The target is a DNA-binding MarR family transcriptional regulator from Deinococcus.

Target sequence: MVDERVNAALHRAGHTDIRPAHQIVFRLLGGGGARLVDLAARGLMTKQSMGYLVDHLEGAGYVERVSDPLDGRAKILQLTPLGRAAEGVARAAITELQNDWAREMGQGDFDLLIQLLRRLNAQLQTGDSR

Starting binder sequence: SALDFLLKILDSIKKSSSPEEAKIISQVMELIERAKDMPPEEVVEELEKPKFSPKARKILRRIIIYLID

Every structure and binding outcome described here is a prediction, with no experimental measurement behind it.

## Step 1: position 58

The mutation K58->D reverses a charge in helix 4 of the binder. The starting design, which is the first baseline, has no reliable placement on the target, so K58 has no assignable partners. Computed binding stays about level. The variant's placement is just as uncertain, and the mutation is not kept.

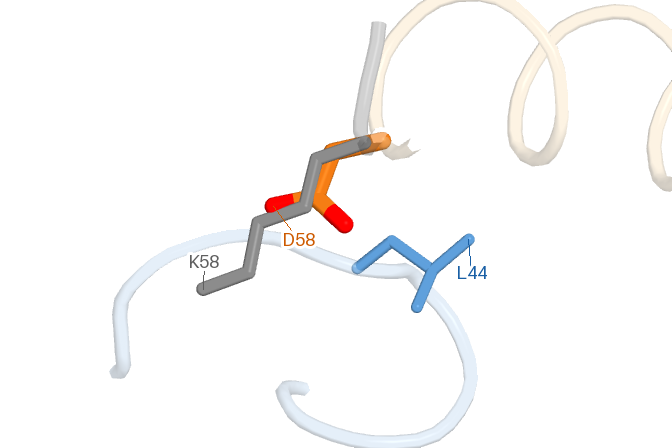
K58->D near target L44, with the old side chain in gray, the new one in orange and the target in blue. These views use one predicted model apiece and draw its polar contacts as dashes; the description keeps to bonds found in a majority of the models.

## Step 2: positions 3, 51 and 62

L3->D in helix 1, K51->A in a loop and R62->F in helix 4 are made together, again at residues with no known partners. The variant comes out behind in the prediction. It too lacks a dependable binding mode, so contacts cannot explain the decline, and the baseline stands.

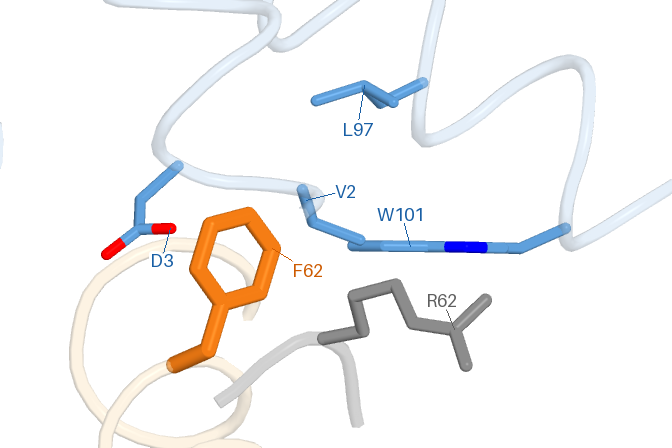
R62->F with target V2, D3, L97 and W101, the old binder superimposed on the new pose.

## Step 3: positions 48, 68 and 69

This step combines E48->A in helix 3, I68->T at the end of helix 4 and D69->Q in the terminal loop, none of which has defined contacts beforehand. Computed binding goes up, and the variant becomes the baseline.

The binder now has a defined position. A48 rests against target Q123, while Q69 grazes target R27. T68 lies against target I114, L117 and R118, and forms a backbone hydrogen bond with R118. Removing two negative charges may ease the approach to a largely hydrophobic surface, but no single mutation can be credited.

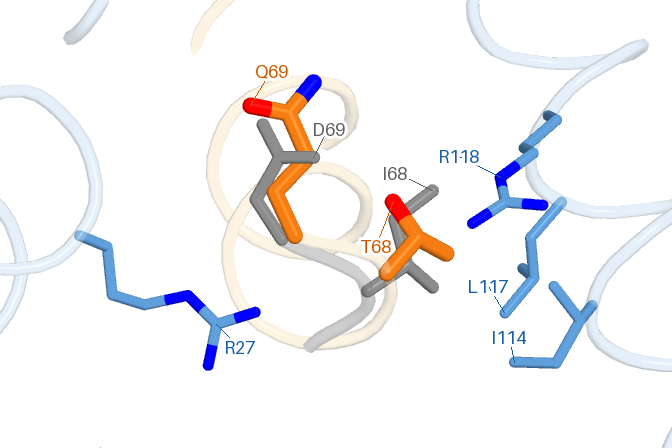
I68->T and D69->Q with target R27, I114, L117 and R118.

## Step 4: position 41

E41->N removes a charge from a helix 3 residue that only brushes target R119. The prediction hardly moves. N41 makes the same marginal contact, suggesting that the glutamate contributes little electrostatic attraction at this edge. The baseline keeps E41.

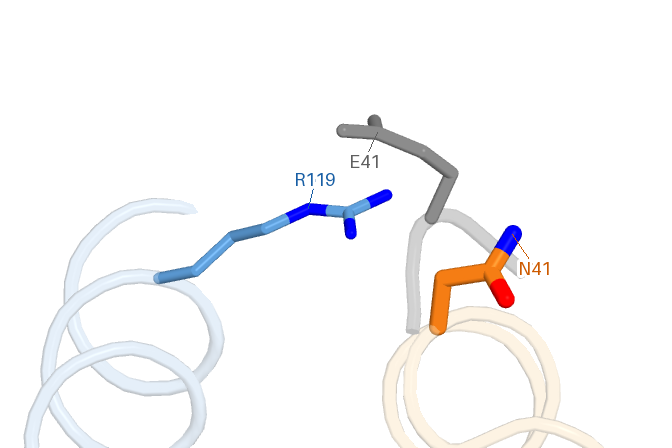
E41->N beside target R119.

## Step 5: positions 3, 47 and 65

The mutations are L3->T, L47->K and I65->D. In the baseline, L3 skims target L116, L47 in helix 3 sits against target L120, and I65 in helix 4 meets target L44. Computed binding falls sharply, and the set is discarded.

The binder no longer settles in a reliable position. Two contacts between aliphatic side chains have each been given a charged partner, which is costly to remove from water. This is a plausible cause, although the step does not separate the mutations.

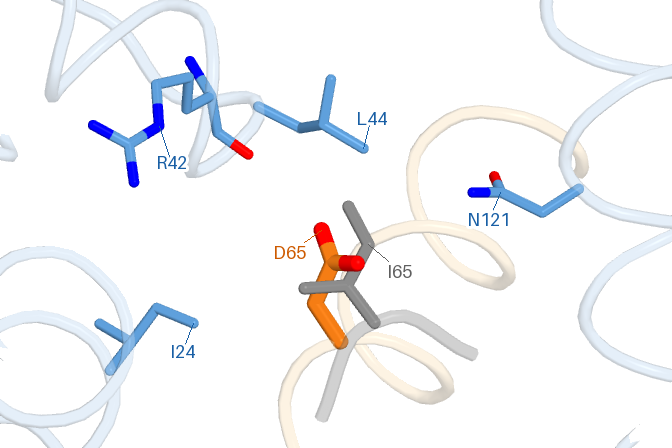
I65->D with target I24, R42, L44 and N121, the variant superimposed on the earlier design's pose.

## Step 6: positions 58 and 68

K58->M alters a residue at the fringe of target L44. T68->F replaces the threonine that touches target I114, L117 and R118 and hydrogen-bonds to R118 through the backbone. The variant finishes roughly even in the prediction and is not adopted.

M58 remains peripheral. F68 keeps I114 and L117 and reaches target W101, but gives up R118. Elsewhere, binder V43 gains target L116 and binder Y66 gains target Q23 and I24, while binder I64 loses target L120 and Y66 loses target V2 and its hydrogen bond to D3. The gains and losses appear to cancel.

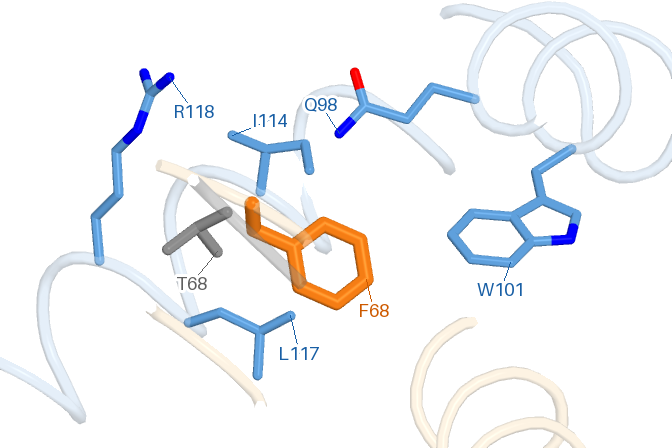
T68->F with target Q98, W101, I114, L117 and R118.

## Step 7: positions 44, 48 and 64

V44->P, A48->R and I64->M all alter residues facing the target's C-terminal helical region. Binder V44 contacts target L116, R119 and Q123, A48 contacts Q123, and I64 contacts L117, L120 and N121. This combination lands far behind in the prediction and is dropped.

No trustworthy pose remains. Proline may distort helix 3, arginine may crowd a space that accommodates alanine, and flexible methionine may fit less snugly than isoleucine. Any or all could contribute.

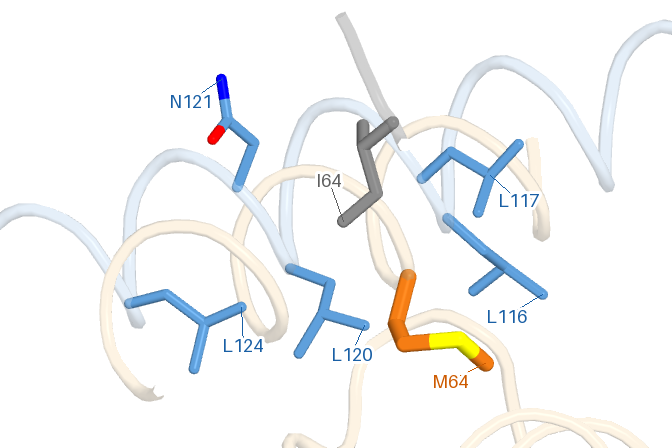
I64->M with target L116, L117, L120, N121 and L124, the variant superimposed on the earlier design's pose.

## Step 8: positions 6, 57 and 66

Here L6->I accompanies R57->Q and Y66->N. L6 lies against target L113 and L117. R57 touches target L124 and G127, hydrogen-bonding to the backbone of G127. Y66 covers target V2, D3 and R27 and hydrogen-bonds to D3 and Q23. Computed binding goes down, leaving the baseline unchanged.

The placement again becomes uncertain. Asparagine has neither the reach nor the broad ring of tyrosine, which offers one explanation, but the shorter residue at 57 and the altered branching at 6 may also matter.

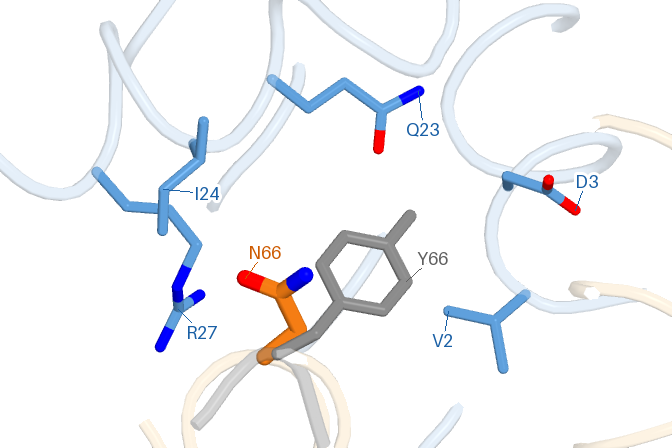
Y66->N with target V2, D3, Q23, I24 and R27.

## Step 9: positions 9 and 47

I9->L changes the helix 1 residue that meets target W101, and L47->Y changes the one that meets target L120. The prediction puts the pair well behind the baseline, and neither is retained.

The model cannot place this variant with confidence. Tyrosine is bulkier than leucine and carries a hydroxyl, so it may fit poorly against L120, though an effect of L9 cannot be excluded.

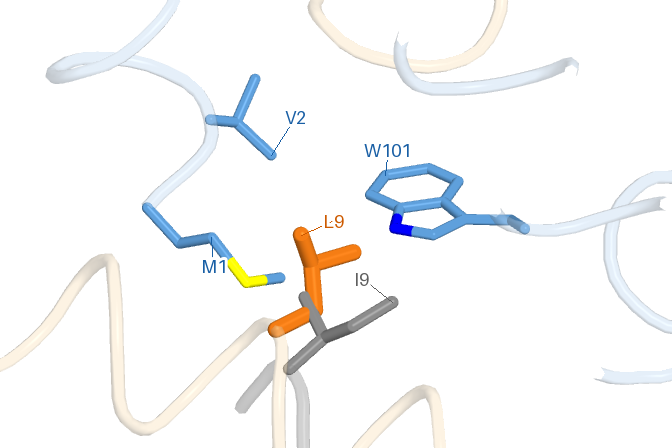
I9->L with target M1, V2 and W101.

## Step 10: position 9

The single mutation I9->F again replaces the isoleucine beside target W101. It comes out ahead in the prediction and is carried forward.

F9 keeps W101 and extends to target V2. The larger aromatic side chain probably fills the space between these hydrophobic residues more completely. The interface also adjusts elsewhere: binder R62 trades its side-by-side contact with target L44 for I24 and M45 and hydrogen-bonds to the backbone of target G43, while binder Y66 loses a hydrogen bond to target D3.

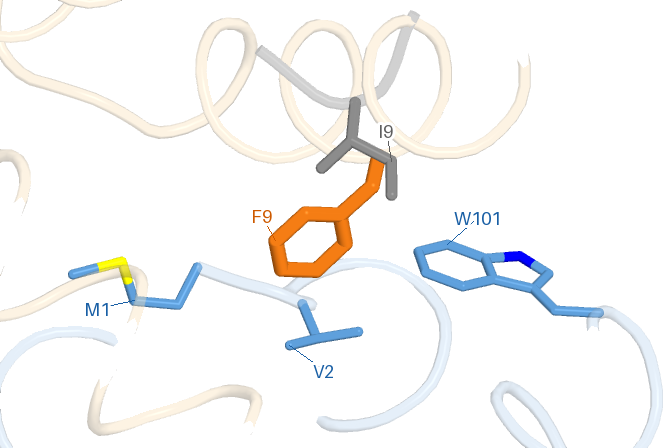
I9->F with target M1, V2 and W101.

## Step 11: positions 41 and 47

E41->D shortens a side chain in slight contact with target L116 and R119, while L47->I reshapes the one against target L120. Computed binding drops steeply, so the baseline is retained.

D41 still grazes R119, and I47 still meets L120. Binder A2 gains target L113, but binder F5 loses target E104, and binder R62 loses target I24 and its hydrogen bond to G43. Since position 41 tolerated asparagine, the isoleucine is the likelier cause. Its branch close to the backbone may shift how the binder sits.

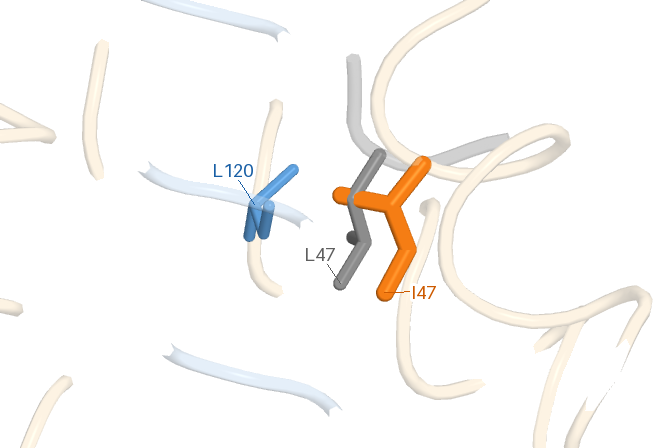
L47->I against target L120.

## Step 12: positions 2 and 57

A2->I enlarges a helix 1 residue that only just reaches target M105, D109 and L113. R57->K alters the residue touching target L124 and G127. Computed binding rises, and both mutations enter the baseline.

I2 makes full contact with M105, D109 and L113 and adds target L112, apparently filling a mostly hydrophobic patch that alanine leaves open. K57 keeps L124 and exchanges G127 for target D128, whose negative charge could suit lysine. The share of each mutation is unresolved.

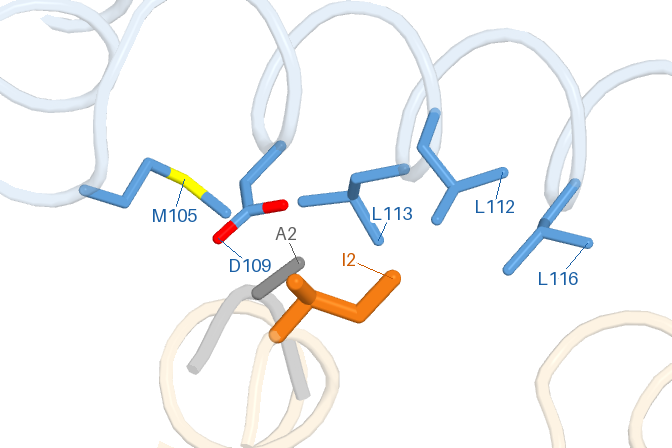
A2->I with target M105, D109, L112, L113 and L116.

## Step 13: positions 5, 66 and 67

This step makes F5->Y, Y66->L and L67->F. F5 lies against target W101, E104 and M105. Y66 spans target V2, Q23, I24, R27 and I94, with hydrogen bonds to Q23 and R27. L67 touches target W101 and makes backbone hydrogen bonds with R27 and Q98. The variant falls behind in the prediction and is set aside.

Y5 keeps the same neighbors. L66 loses V2, I94 and both hydrogen bonds. F67 adds contacts with target L97, Q98, F110, I114 and L117 but loses its bond to R27. Nearby, binder K58 takes over target L44 from binder I65, and T68 loses its packing against target R118. The added hydrophobic surface may not repay these losses.

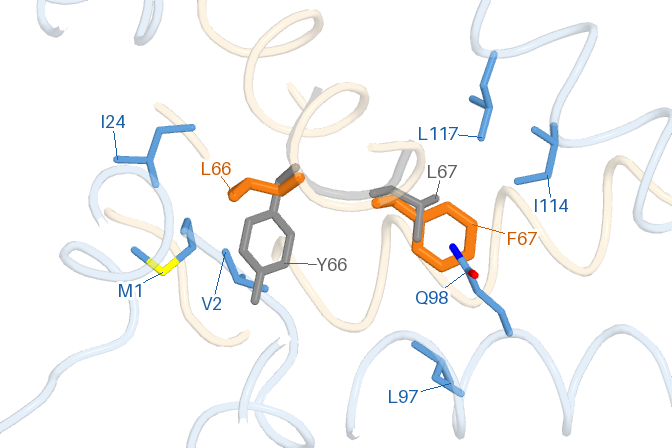
Y66->L and L67->F with target M1, V2, I24, L97, Q98, I114 and L117.

## Step 14: positions 8 and 47

K8->M changes a helix 1 residue with no persistent target contact, and L47->I again changes the partner of target L120. Computed binding goes down by a wide margin, and the variant is rejected.

M8 stays out of the interface, and I47 still touches L120. Binder L6 gains target L113, but binder S16, K57 and R62 lose target P20, L124 and I24, respectively. The resemblance to step 11 points to I47, although it is never tested alone.

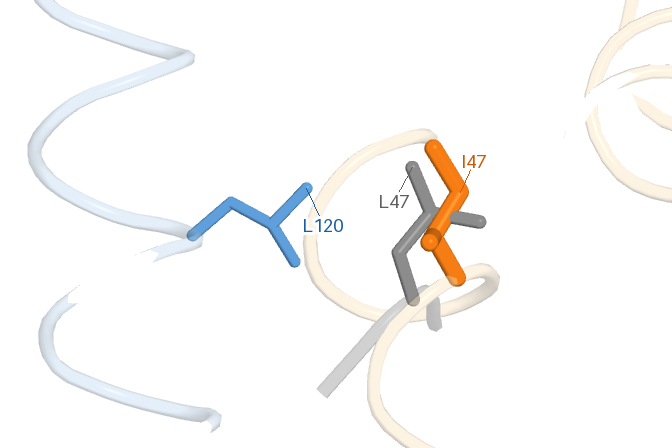
L47->I beside target L120.

## Step 15: position 47

L47->K is now made by itself, replacing the leucine against target L120. The result trails the baseline by a long way in the prediction, and L47 stays.

This mutation alone is enough to abolish a reliable pose, so it could account for step 5. Charge beside L120 is probably unfavorable. Taken with the isoleucine and tyrosine variants, the result suggests that the site selects for leucine's shape as well as its hydrophobicity.

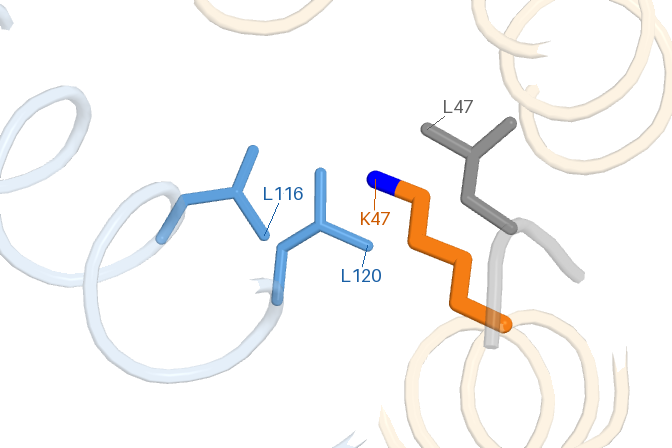
L47->K with target L116 and L120.

## Step 16: positions 16, 46 and 67

S16->K, E46->R and L67->F are combined. S16 hydrogen-bonds to target D3 and touches P20, E46 has no lasting target partner, and L67 contacts target W101, with backbone hydrogen bonds to R27 and Q98. Computed binding declines, and none is carried forward.

K16 exchanges its partners for a salt bridge with target E4, while R46 remains out of contact. F67 keeps its hydrogen bonds and adds contacts with target V2, Q98 and I114. Binder E41 and Q69 gain interactions, but binder L6, K57 and R62 lose target L117, L124 and I24, respectively. The local gains may come at the expense of the overall fit.

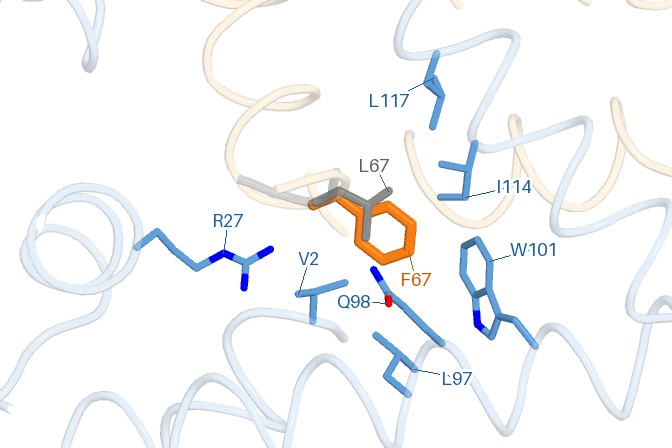
L67->F with target V2, R27, L97, Q98, W101, I114 and L117.

## Step 17: positions 5 and 67

F5->Y and L67->F are paired, with Y66 intact. Both original residues touch target W101; F5 also meets E104 and M105, and L67 has its backbone bonds to R27 and Q98. The pair comes out behind in the prediction and is not kept.

Y5 adds a hydrogen bond to E104, and F67 adds contacts with target V2, Q98, I114 and L117, so the contacts do not explain the decline. F67 is common to steps 13, 16 and 17, which suggests, without proving, that its ring is too bulky here.

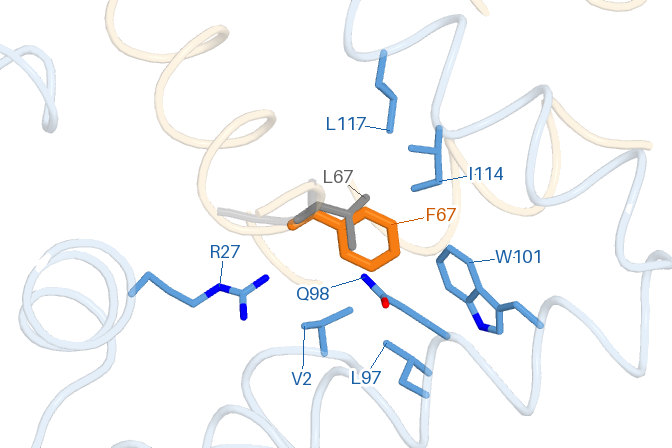
L67->F, from the pair with F5->Y, among target V2, R27, L97, Q98, W101, I114 and L117.

## The resulting design

The best design is the baseline from step 12, which carries A2->I, I9->F, E48->A, R57->K, I68->T and D69->Q. It comes out far ahead of the start in the prediction, with a confidently modelled interface.

Final binder sequence: SILDFLLKFLDSIKKSSSPEEAKIISQVMELIERAKDMPPEEVVEELAKPKFSPKAKKILRRIIIYLTQ

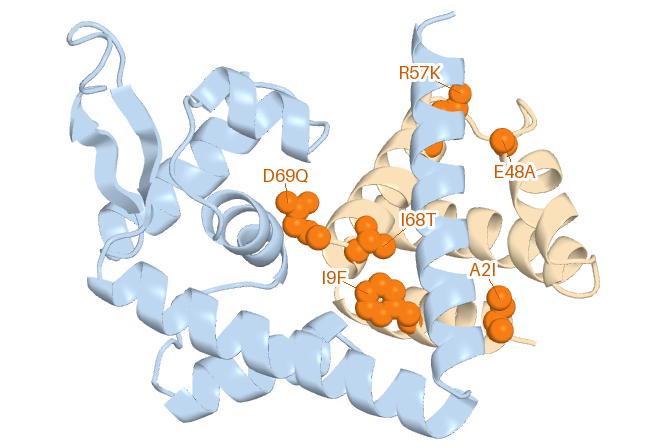
The whole final complex, with the target in pale blue, the binder in pale orange and side chains that differ from the start as orange spheres.

The predictions favor a binder that covers the target's hydrophobic helical surface from W101 to L124 with closely matched side chains. In helix 1, this means isoleucine at 2 against target M105, L112 and L113, leucine at 6 against L117, and phenylalanines at 5 and 9 against W101. In helix 3, V44 and L47 cover target L116 and L120, with a small alanine at 48 beside Q123. The best-supported choices are F9 and L47, the two positions where a single mutation changes the predicted outcome.

In helix 4, the favored design sets aliphatic L60, I64 and I65 against target L124, L117 and L44, respectively. Long basic side chains at 57, 61 and 62 reach target D128, N121 and the backbone of G43 and L44. Y66 offers both a ring and a hydrogen bond near target Q23, and L67 and T68 add backbone bonds to target R27, Q98 and R118. Positions 41 and 58 appear more tolerant.

The predictions argue most clearly against charge at 47 and, from combined mutations, against other shapes there. More tentatively, they disfavor proline at 44, charge at 65, loss of the tyrosine at 66 and phenylalanine at 67. Added contacts alone are a poor guide on this target, since several variants gain them while their computed binding goes down.